User: Which surface of the ribonuclease VapC does this nanobody cover?

Target: MTIFFDTNVLVYAQGPGIKGDKARQALTDGGVISVQVVNEFANVLRRKFRLEWNIVAAAVADVRELFDSIRPVDIETHEAAIALAEAHGFSFYDSLIVASALQAGCETLLTEDLQAGRRIDSLVVVNPFAADR

Starting nanobody: EVQLQASGGGFVQPGGSLRLSCAASGSISSILRMGWFRQAPGKEREFVSAIRLRRGDISYYADSVKGRFTISRDNSKNTVYLQMNSLRAEDTATYYCAPGFLFIGDDDDDYWGQGTQVTVSS

The two are predicted to dock like this:
């Protein structure tokens, strides 16, 4: 089973608490991300949490070390994202993540966002932070 | 499952030193970084320092403490330390340890603990 990780999982892994623990646990199983996820991660750390650039760079370096490769975002992914946004009403950046996950052949997209249990072609959206009930 | 507890706070005069400890209950093998955070009364919690626990020890510091604070770890004790030198009144805060670079969890659950108070005053 190949898992694609959304940005919010990476952000929670940088913090404490139950969501932080769940995010870190999910990341130890391995999976896939794209450059879009890394870009959003850096932006959240800088804009929302006001971390200094040397700390943002350190956090990004850690993410890069967790994954053997990080998928590029090319024009084919961009065009697929437009189609997904039109078909499903996702934001464009969410559509890029979904497109990347589909193109990577992932079966699961882990995210707190997008409706949990939703299926997009072969991809199932799973919220790793939902209560176990 | 890992629980982290900060300790070692106290009263100190400006220019003094304190050493804080962050003890983990359980394995920290899945944790990439341990961080120190602080919160002064009426202010938001802020990042102080972090140490990478995997793939070699690399230390990170907020600009406000760089050169004065040193983070380290004791491999045999599963413990991270923050040596605070040349303390200033603005370092007065409750200090917490937690995984990562962010202070974003839900409020005062058991994971956070009470923190440890550092007071720098003449």
């Amino acid at each position: 089973m190949t898992i694609f990780f959304d940005t919010n999982v990476l952000v929670y892994a940088q913090g404490p608490g139950i969501k932080g623990d769940k995010a870190r646990q999910a990341l130890t199983d391995g999976g896939v991300i794209s450059v879009q996820v890394v870009n959003e991660f850096a932006n959240v750390l800088r804009r929302k949490f006001r971390l200094e650039w040397n700390i943002v760079a350190a956090a990004v370096a850690d993410v890069r070390e967790l994954f053997d490769s990080i998928r590029p975002v090319d024009i084919e992914t961009h065009e697929a994202a437009i189609a997904l946004a039109e078909a499903h009403g996702f934001s464009f950046y969410d559509s890029l993540i979904v497109a990347s996950a589909l193109q990577a052949g992932c079966e699961t997209l882990l995210t707190e966002d997008l409706q949990a249990g939703r299926r997009i072609d072969s991809l199932v959206v799973v919220n790793p932070f939902a209560a176990d009930r | 499952e890992v629980q982290l507890q900060a300790s070692g706070g106290g009263f100190v005069q400006p220019g003094g030193s304190l050493r804080l400890s962050c003890a983990a209950s359980g394995s920290i093998s899945s944790i990439l970084r341990m961080g120190w955070f602080r919160q002064a009364p009426g202010k938001e919690r802020e990042f102080v320092s972090a140490i990478r626990l995997r793939r070699g020890d690399i230390s990170y510091y907020a600009d406000s403490v760089k050169g004065r604070f040193t983070i380290s770890r004791d491999n045999s004790k599963n413990t991270v330390y923050l040596q605070m030198n040349s303390l200033r009144a603005e370092d007065t805060a409750t200090y917490y340890c937690a995984p990562g670079f962010l202070f974003i969890g839900d409020d005062d659950d058991d994971y956070w603990g009470q923190g440890t108070q550092v007071t720098v005053s003449s």

Reply: It covers the target's loop around Pro16 and a neighbouring, mostly helical surface, where hydrophobic Leu45, Phe49, Leu51 and Ile55 lead on to acidic Asp62 and Glu65. All structures and outcomes here are computed, not measured. Numbering is sequential along each chain, not by an antibody scheme.

User: Would a nanobody with valine in place of Ala98, lysine in place of Gly100 and histidine in place of Phe101 beat our starting reference?

Reply: Probably not; it is predicted to fall short. In the reference's CDR3, Ala98 touches target Pro16, Gly100 grazes target Gln14, and Phe101 rests on target Ile55, Ala58 and Ala59. Polar histidine may suit that patch poorly, but the variant has no reliable pose, and the substitutions cannot be judged separately.

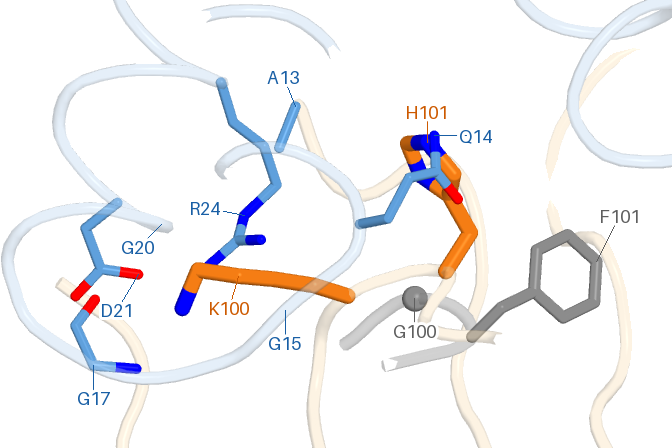
Histidine in place of Phe101 and lysine in place of Gly100, overlaid on the reference pose near target Gln14 and Asp21, with old side chains gray, new ones orange and the target's blue. Each close-up shows one of several predicted models, with close polar atoms joined by dashes; a bond that most other predictions lack is treated as absent in the text.

User: Does combining leucine in place of Arg52, serine in place of Leu102 and tyrosine in place of Gly105 leave the target bound more firmly?

Reply: No, less firmly, by prediction. Binder Arg52, in CDR2, and Gly105 make little or no contact, whereas Leu102 nestles among target Val11, Leu45, Phe49 and Leu51. Losing that hydrophobic side chain is a plausible cause, though the variant's placement is uncertain.

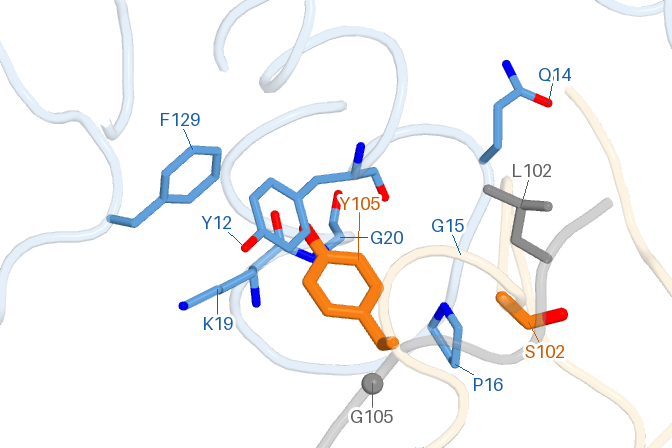
Serine in place of Leu102 and tyrosine in place of Gly105, overlaid on the reference pose near target Tyr12 and Gln14.

User: Rank proline in place of Gly100 plus alanine in place of Ile104 against the reference.

Reply: The reference is predicted to bind more strongly. Its Ile104 meets target Tyr12, Gly15 and Phe49. Alanine offers less surface and proline could distort CDR3, but no dependable pose supports either explanation.

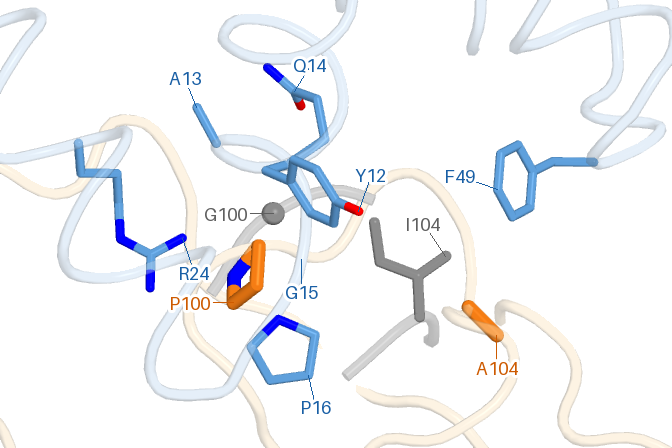
Alanine in place of Ile104 and proline in place of Gly100, overlaid on the reference pose near target Gln14 and Phe49.

User: Does arginine in place of Phe101 undermine what the reference does well?

Reply: Yes, it undermines predicted binding, and no clear pose emerges. This lone substitution suggests that a flexible, charged side chain cannot replace the ring against target Ile55, Ala58 and Ala59.

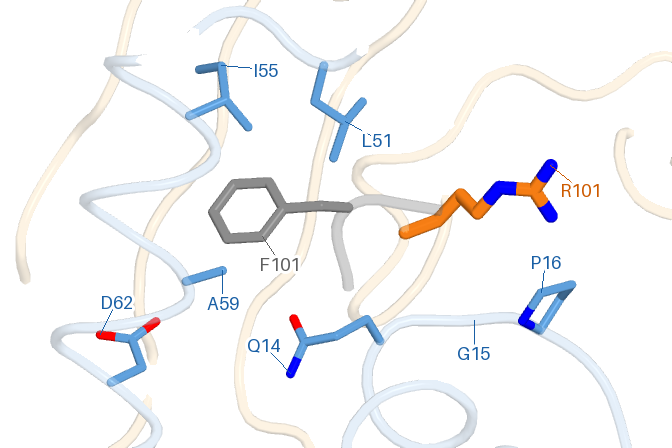
Arginine in place of Phe101, near target Gln14, Ile55 and Ala59.

User: What happens with glutamate in place of Pro99 and lysine in place of Leu102?

Reply: Predicted binding gets weaker. Binder Pro99 lies against target Pro16, and Leu102 sits in the hydrophobic cluster. Both sites may resist a buried charge, although the new contacts are unresolved.

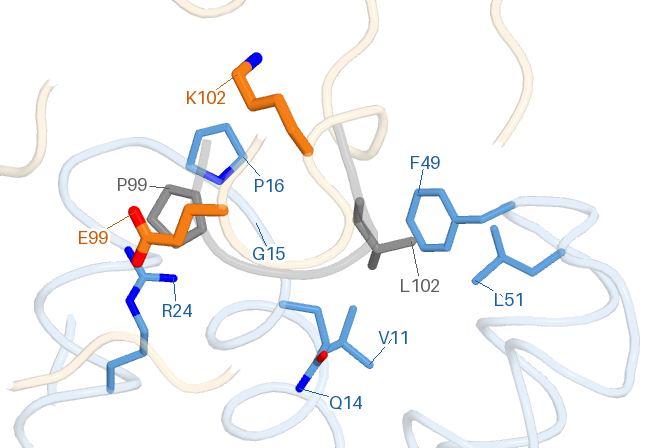
Lysine in place of Leu102 and glutamate in place of Pro99, near target Pro16 and Phe49.

User: With methionine in place of Leu32 and tryptophan in place of Tyr111, does the nanobody hold on more tightly?

Reply: Seemingly yes, as modelled, and this becomes the reference. In CDR1, Leu32 touches target Asp62, while Met32 finds no steady partner. In CDR3, Trp111 covers target Pro16 and Gly17, as tyrosine does. These contacts do not explain the gain.

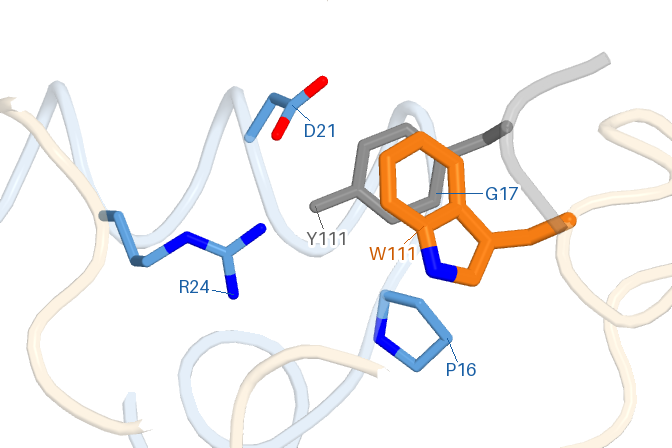
Tryptophan in place of Tyr111, near target Pro16 and Gly17.

User: Would tyrosine in place of Arg55 with methionine in place of Pro99 beat this reference?

Reply: Probably not; it is expected to fall far short, with no trustworthy pose. Tyrosine cannot keep the salt bridge from CDR2's Arg55 to target Glu65, and losing proline may loosen CDR3 beside target Pro16. Either could matter.

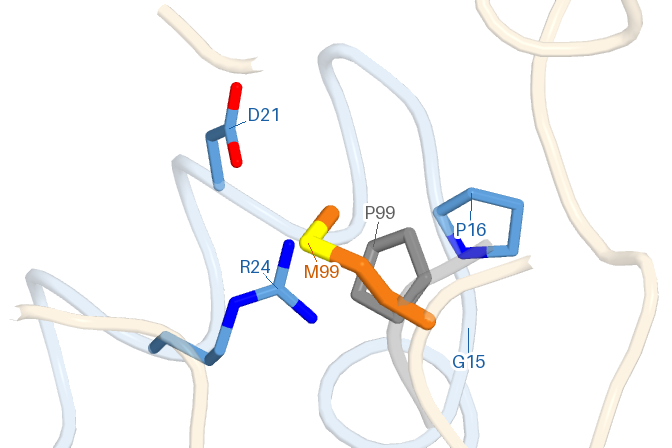
Methionine in place of Pro99, near target Pro16 and Arg24.

User: Is the target bound more firmly with tyrosine in place of Arg33 and lysine in place of Phe101?

Reply: No, far less firmly in the prediction, and the pose is uncertain. CDR1 gives up its salt bridge to target Asp62, and binder position 101 again takes a charge. The round with Arg101 makes lysine a suspect, leaving tyrosine's effect unknown.

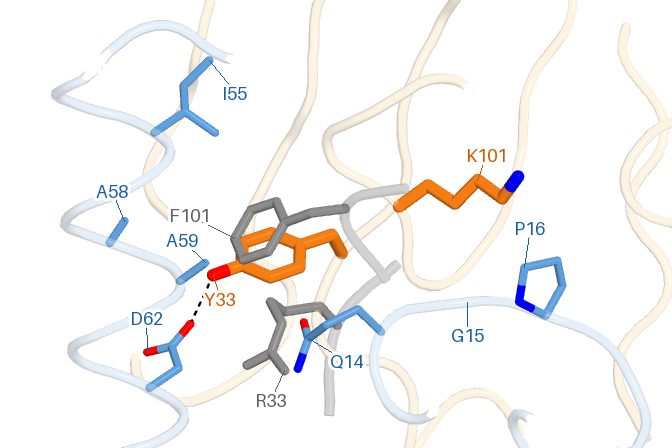
Lysine in place of Phe101 and tyrosine in place of Arg33, near target Ile55 and Asp62.

User: Which binds more strongly, the reference or a variant with phenylalanine in place of Arg33?

Reply: The variant is predicted to be far stronger and becomes the reference. Position 33 trades its salt bridge with target Asp62 for packing against target Ala59, and the nanobody shifts. Binder Met32 now reaches target Asp62 and Val63, and framework Phe37 meets target Pro16. Framework Phe47, Tyr60 and Asp63 lose contacts with target Ile55, Ala58 and Glu52, respectively. A hydrophobic ring here apparently allows a better overall fit.

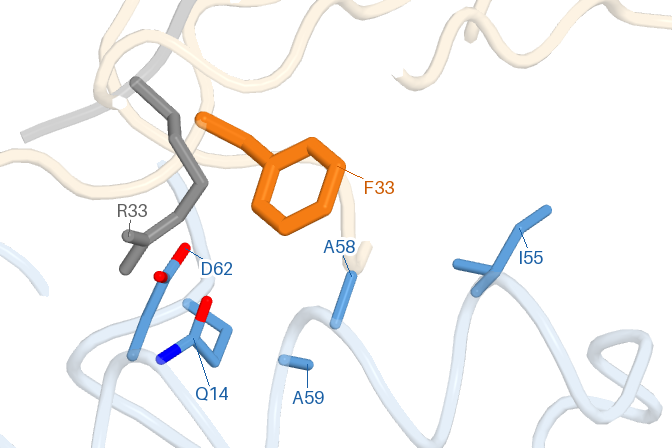
Phenylalanine in place of Arg33, near target Ala59 and Asp62.

User: Do asparagine in place of Ser30, tryptophan in place of Phe33 and glutamate in place of Ile104 undermine that?

Reply: No, they are predicted to build on it, and all three carry forward. Binder Asn30 rests against target Arg24, which serine only brushes. Trp33 packs against target Ile55 instead of Ala59 and hydrogen-bonds to target Asp62, which phenylalanine's ring cannot do. Glu104 leaves target Val11 and Tyr12, keeps target Phe49 and forms a salt bridge with target Lys48. Binder Arg52 also gains a hydrogen bond to target Ala58's backbone. The added polar pairings may help, but no substitution earns sole credit.

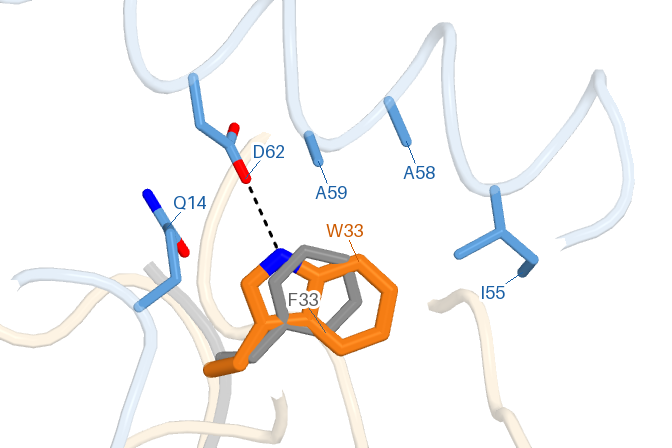
Tryptophan in place of Phe33, near target Ile55 and Asp62.

User: What happens with leucine in place of Met32, glycine in place of Phe101 and glutamate in place of Leu102?

Reply: Computed binding gets much weaker, without a settled pose. Binder Met32 touches target Gln14, Asp62 and Leu66. Phe101 and Leu102 pair their backbones with target Gln14 while covering the hydrophobic patch. Removing the ring and adding a charge probably disrupts that anchor.

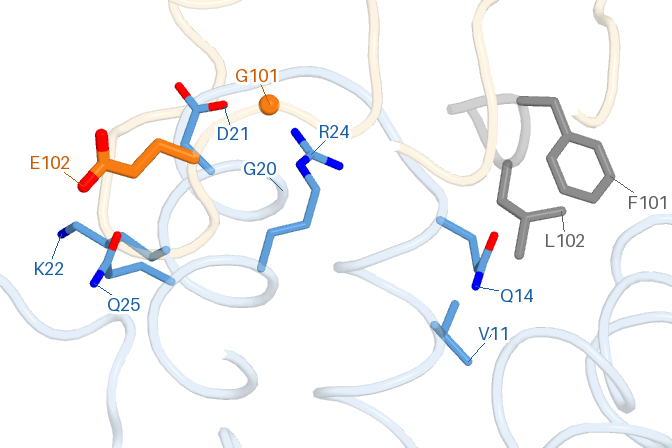
Glutamate in place of Leu102 and glycine in place of Phe101, overlaid on the reference pose near target Val11 and Gln14.

User: Do threonine in place of Ile58 and serine in place of Asp108 tighten the hold?

Reply: Seemingly not; the modelled grip stays similar, so the reference stands. Either residue at CDR2 position 58 only skims target Ile55 and Ala58. In CDR3, Ser108 loses aspartate's contact with target Ile18, which appears dispensable.

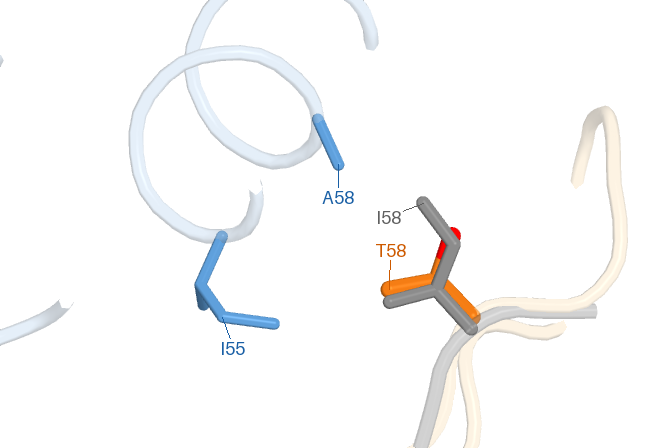
Threonine in place of Ile58, near target Ile55 and Ala58.

User: Would threonine in place of Trp33 beat the reference?

Reply: Probably not; it is predicted to fall far short. Threonine keeps a hydrogen bond to target Asp62 but loses the packing against target Ile55. The pose shifts, separating binder Met32 from target Gln14 and binder Phe37 from target Pro16. The hydrogen bond alone seems insufficient.

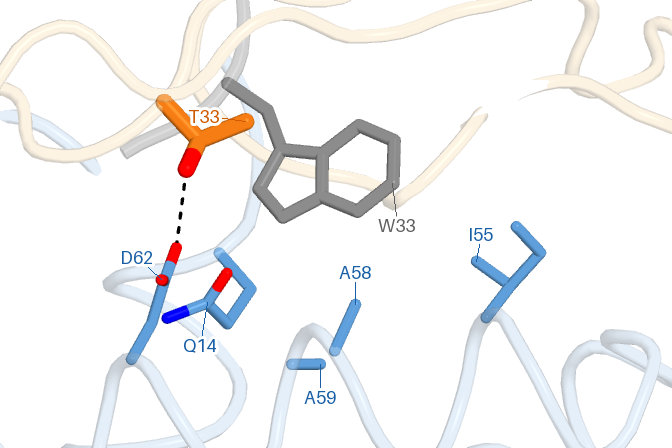
Threonine in place of Trp33, near target Ile55 and Asp62.

User: Does tyrosine in place of Trp111 leave the target bound more firmly?

Reply: No, about as firmly by prediction, so tryptophan stays. Tyrosine still covers target Pro16, Gly17 and Ile18 and hydrogen-bonds to Gly17's backbone. Tryptophan's extra contacts with target Asp21 apparently add little.

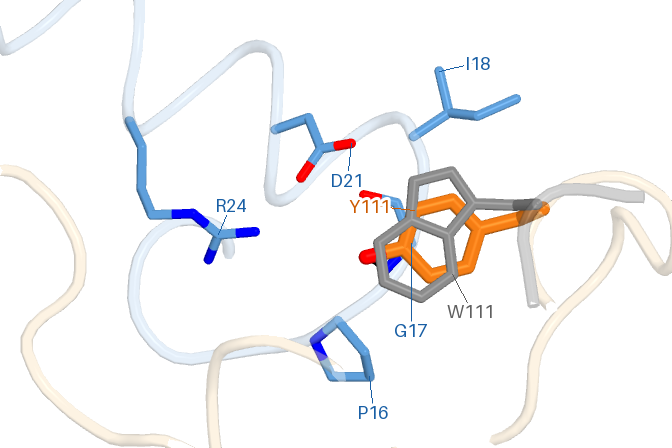
Tyrosine in place of Trp111, near target Pro16, Gly17 and Asp21.

User: How does histidine in place of Trp33 rank against the reference?

Reply: The reference is predicted to bind far more strongly. Histidine touches and hydrogen-bonds to target Asp62 but misses target Ile55, and the pose shifts with losses like threonine's. Its ring is probably too small and polar.

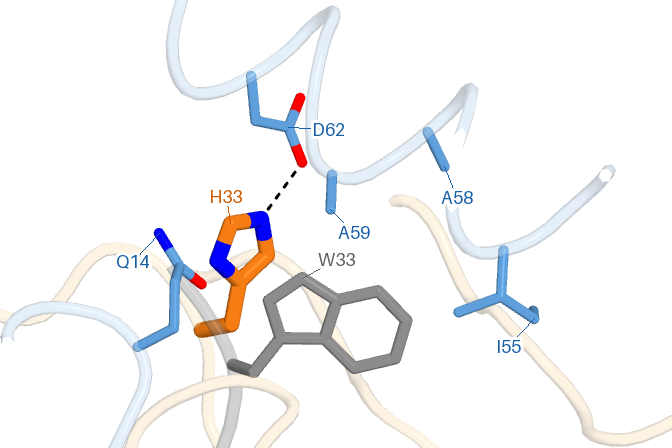
Histidine in place of Trp33, near target Ile55 and Asp62.

User: Which design comes out best?

Reply: The round ten design, predicted to bind far better than the start. It carries Asn30, Met32, Trp33, Glu104 and Trp111.

Final nanobody: EVQLQASGGGFVQPGGSLRLSCAASGSISNIMWMGWFRQAPGKEREFVSAIRLRRGDISYYADSVKGRFTISRDNSKNTVYLQMNSLRAEDTATYYCAPGFLFEGDDDDDWWGQGTQVTVSS

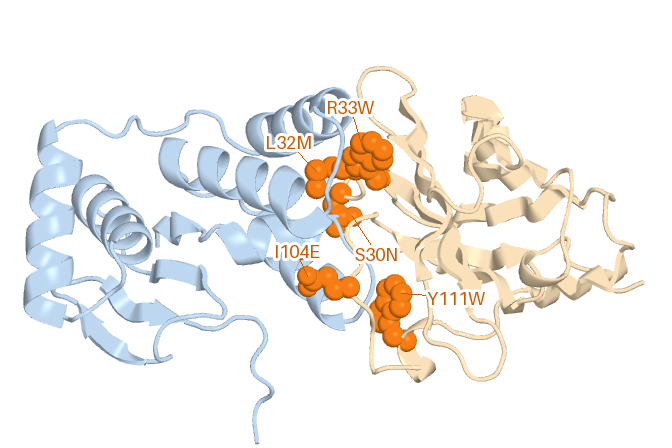
The whole final complex, with the target pale blue, the binder pale orange and side chains that differ from the start as orange spheres.

User: What does this target want from a binder?

Reply: The predictions favor a large hydrophobic ring at binder position 33, phenylalanine or tryptophan, against the target helix bearing Ile55 and Asp62. They also favor keeping Phe101 and Leu102 on the hydrophobic patch, their backbones paired with target Gln14. Either tyrosine or tryptophan at 111 serves over target Pro16.

Around that core, the best design matches charges, with binder Glu104 facing target Lys48 and CDR2 arginines facing target Asp62 and Glu65, though no round isolates their value. Binder positions 58 and 108 tolerate the small polar residues tried. The predictions argue against arginine, threonine or histidine at 33, against charge at 101 and, from combined substitutions only, against polar or charged residues at 102.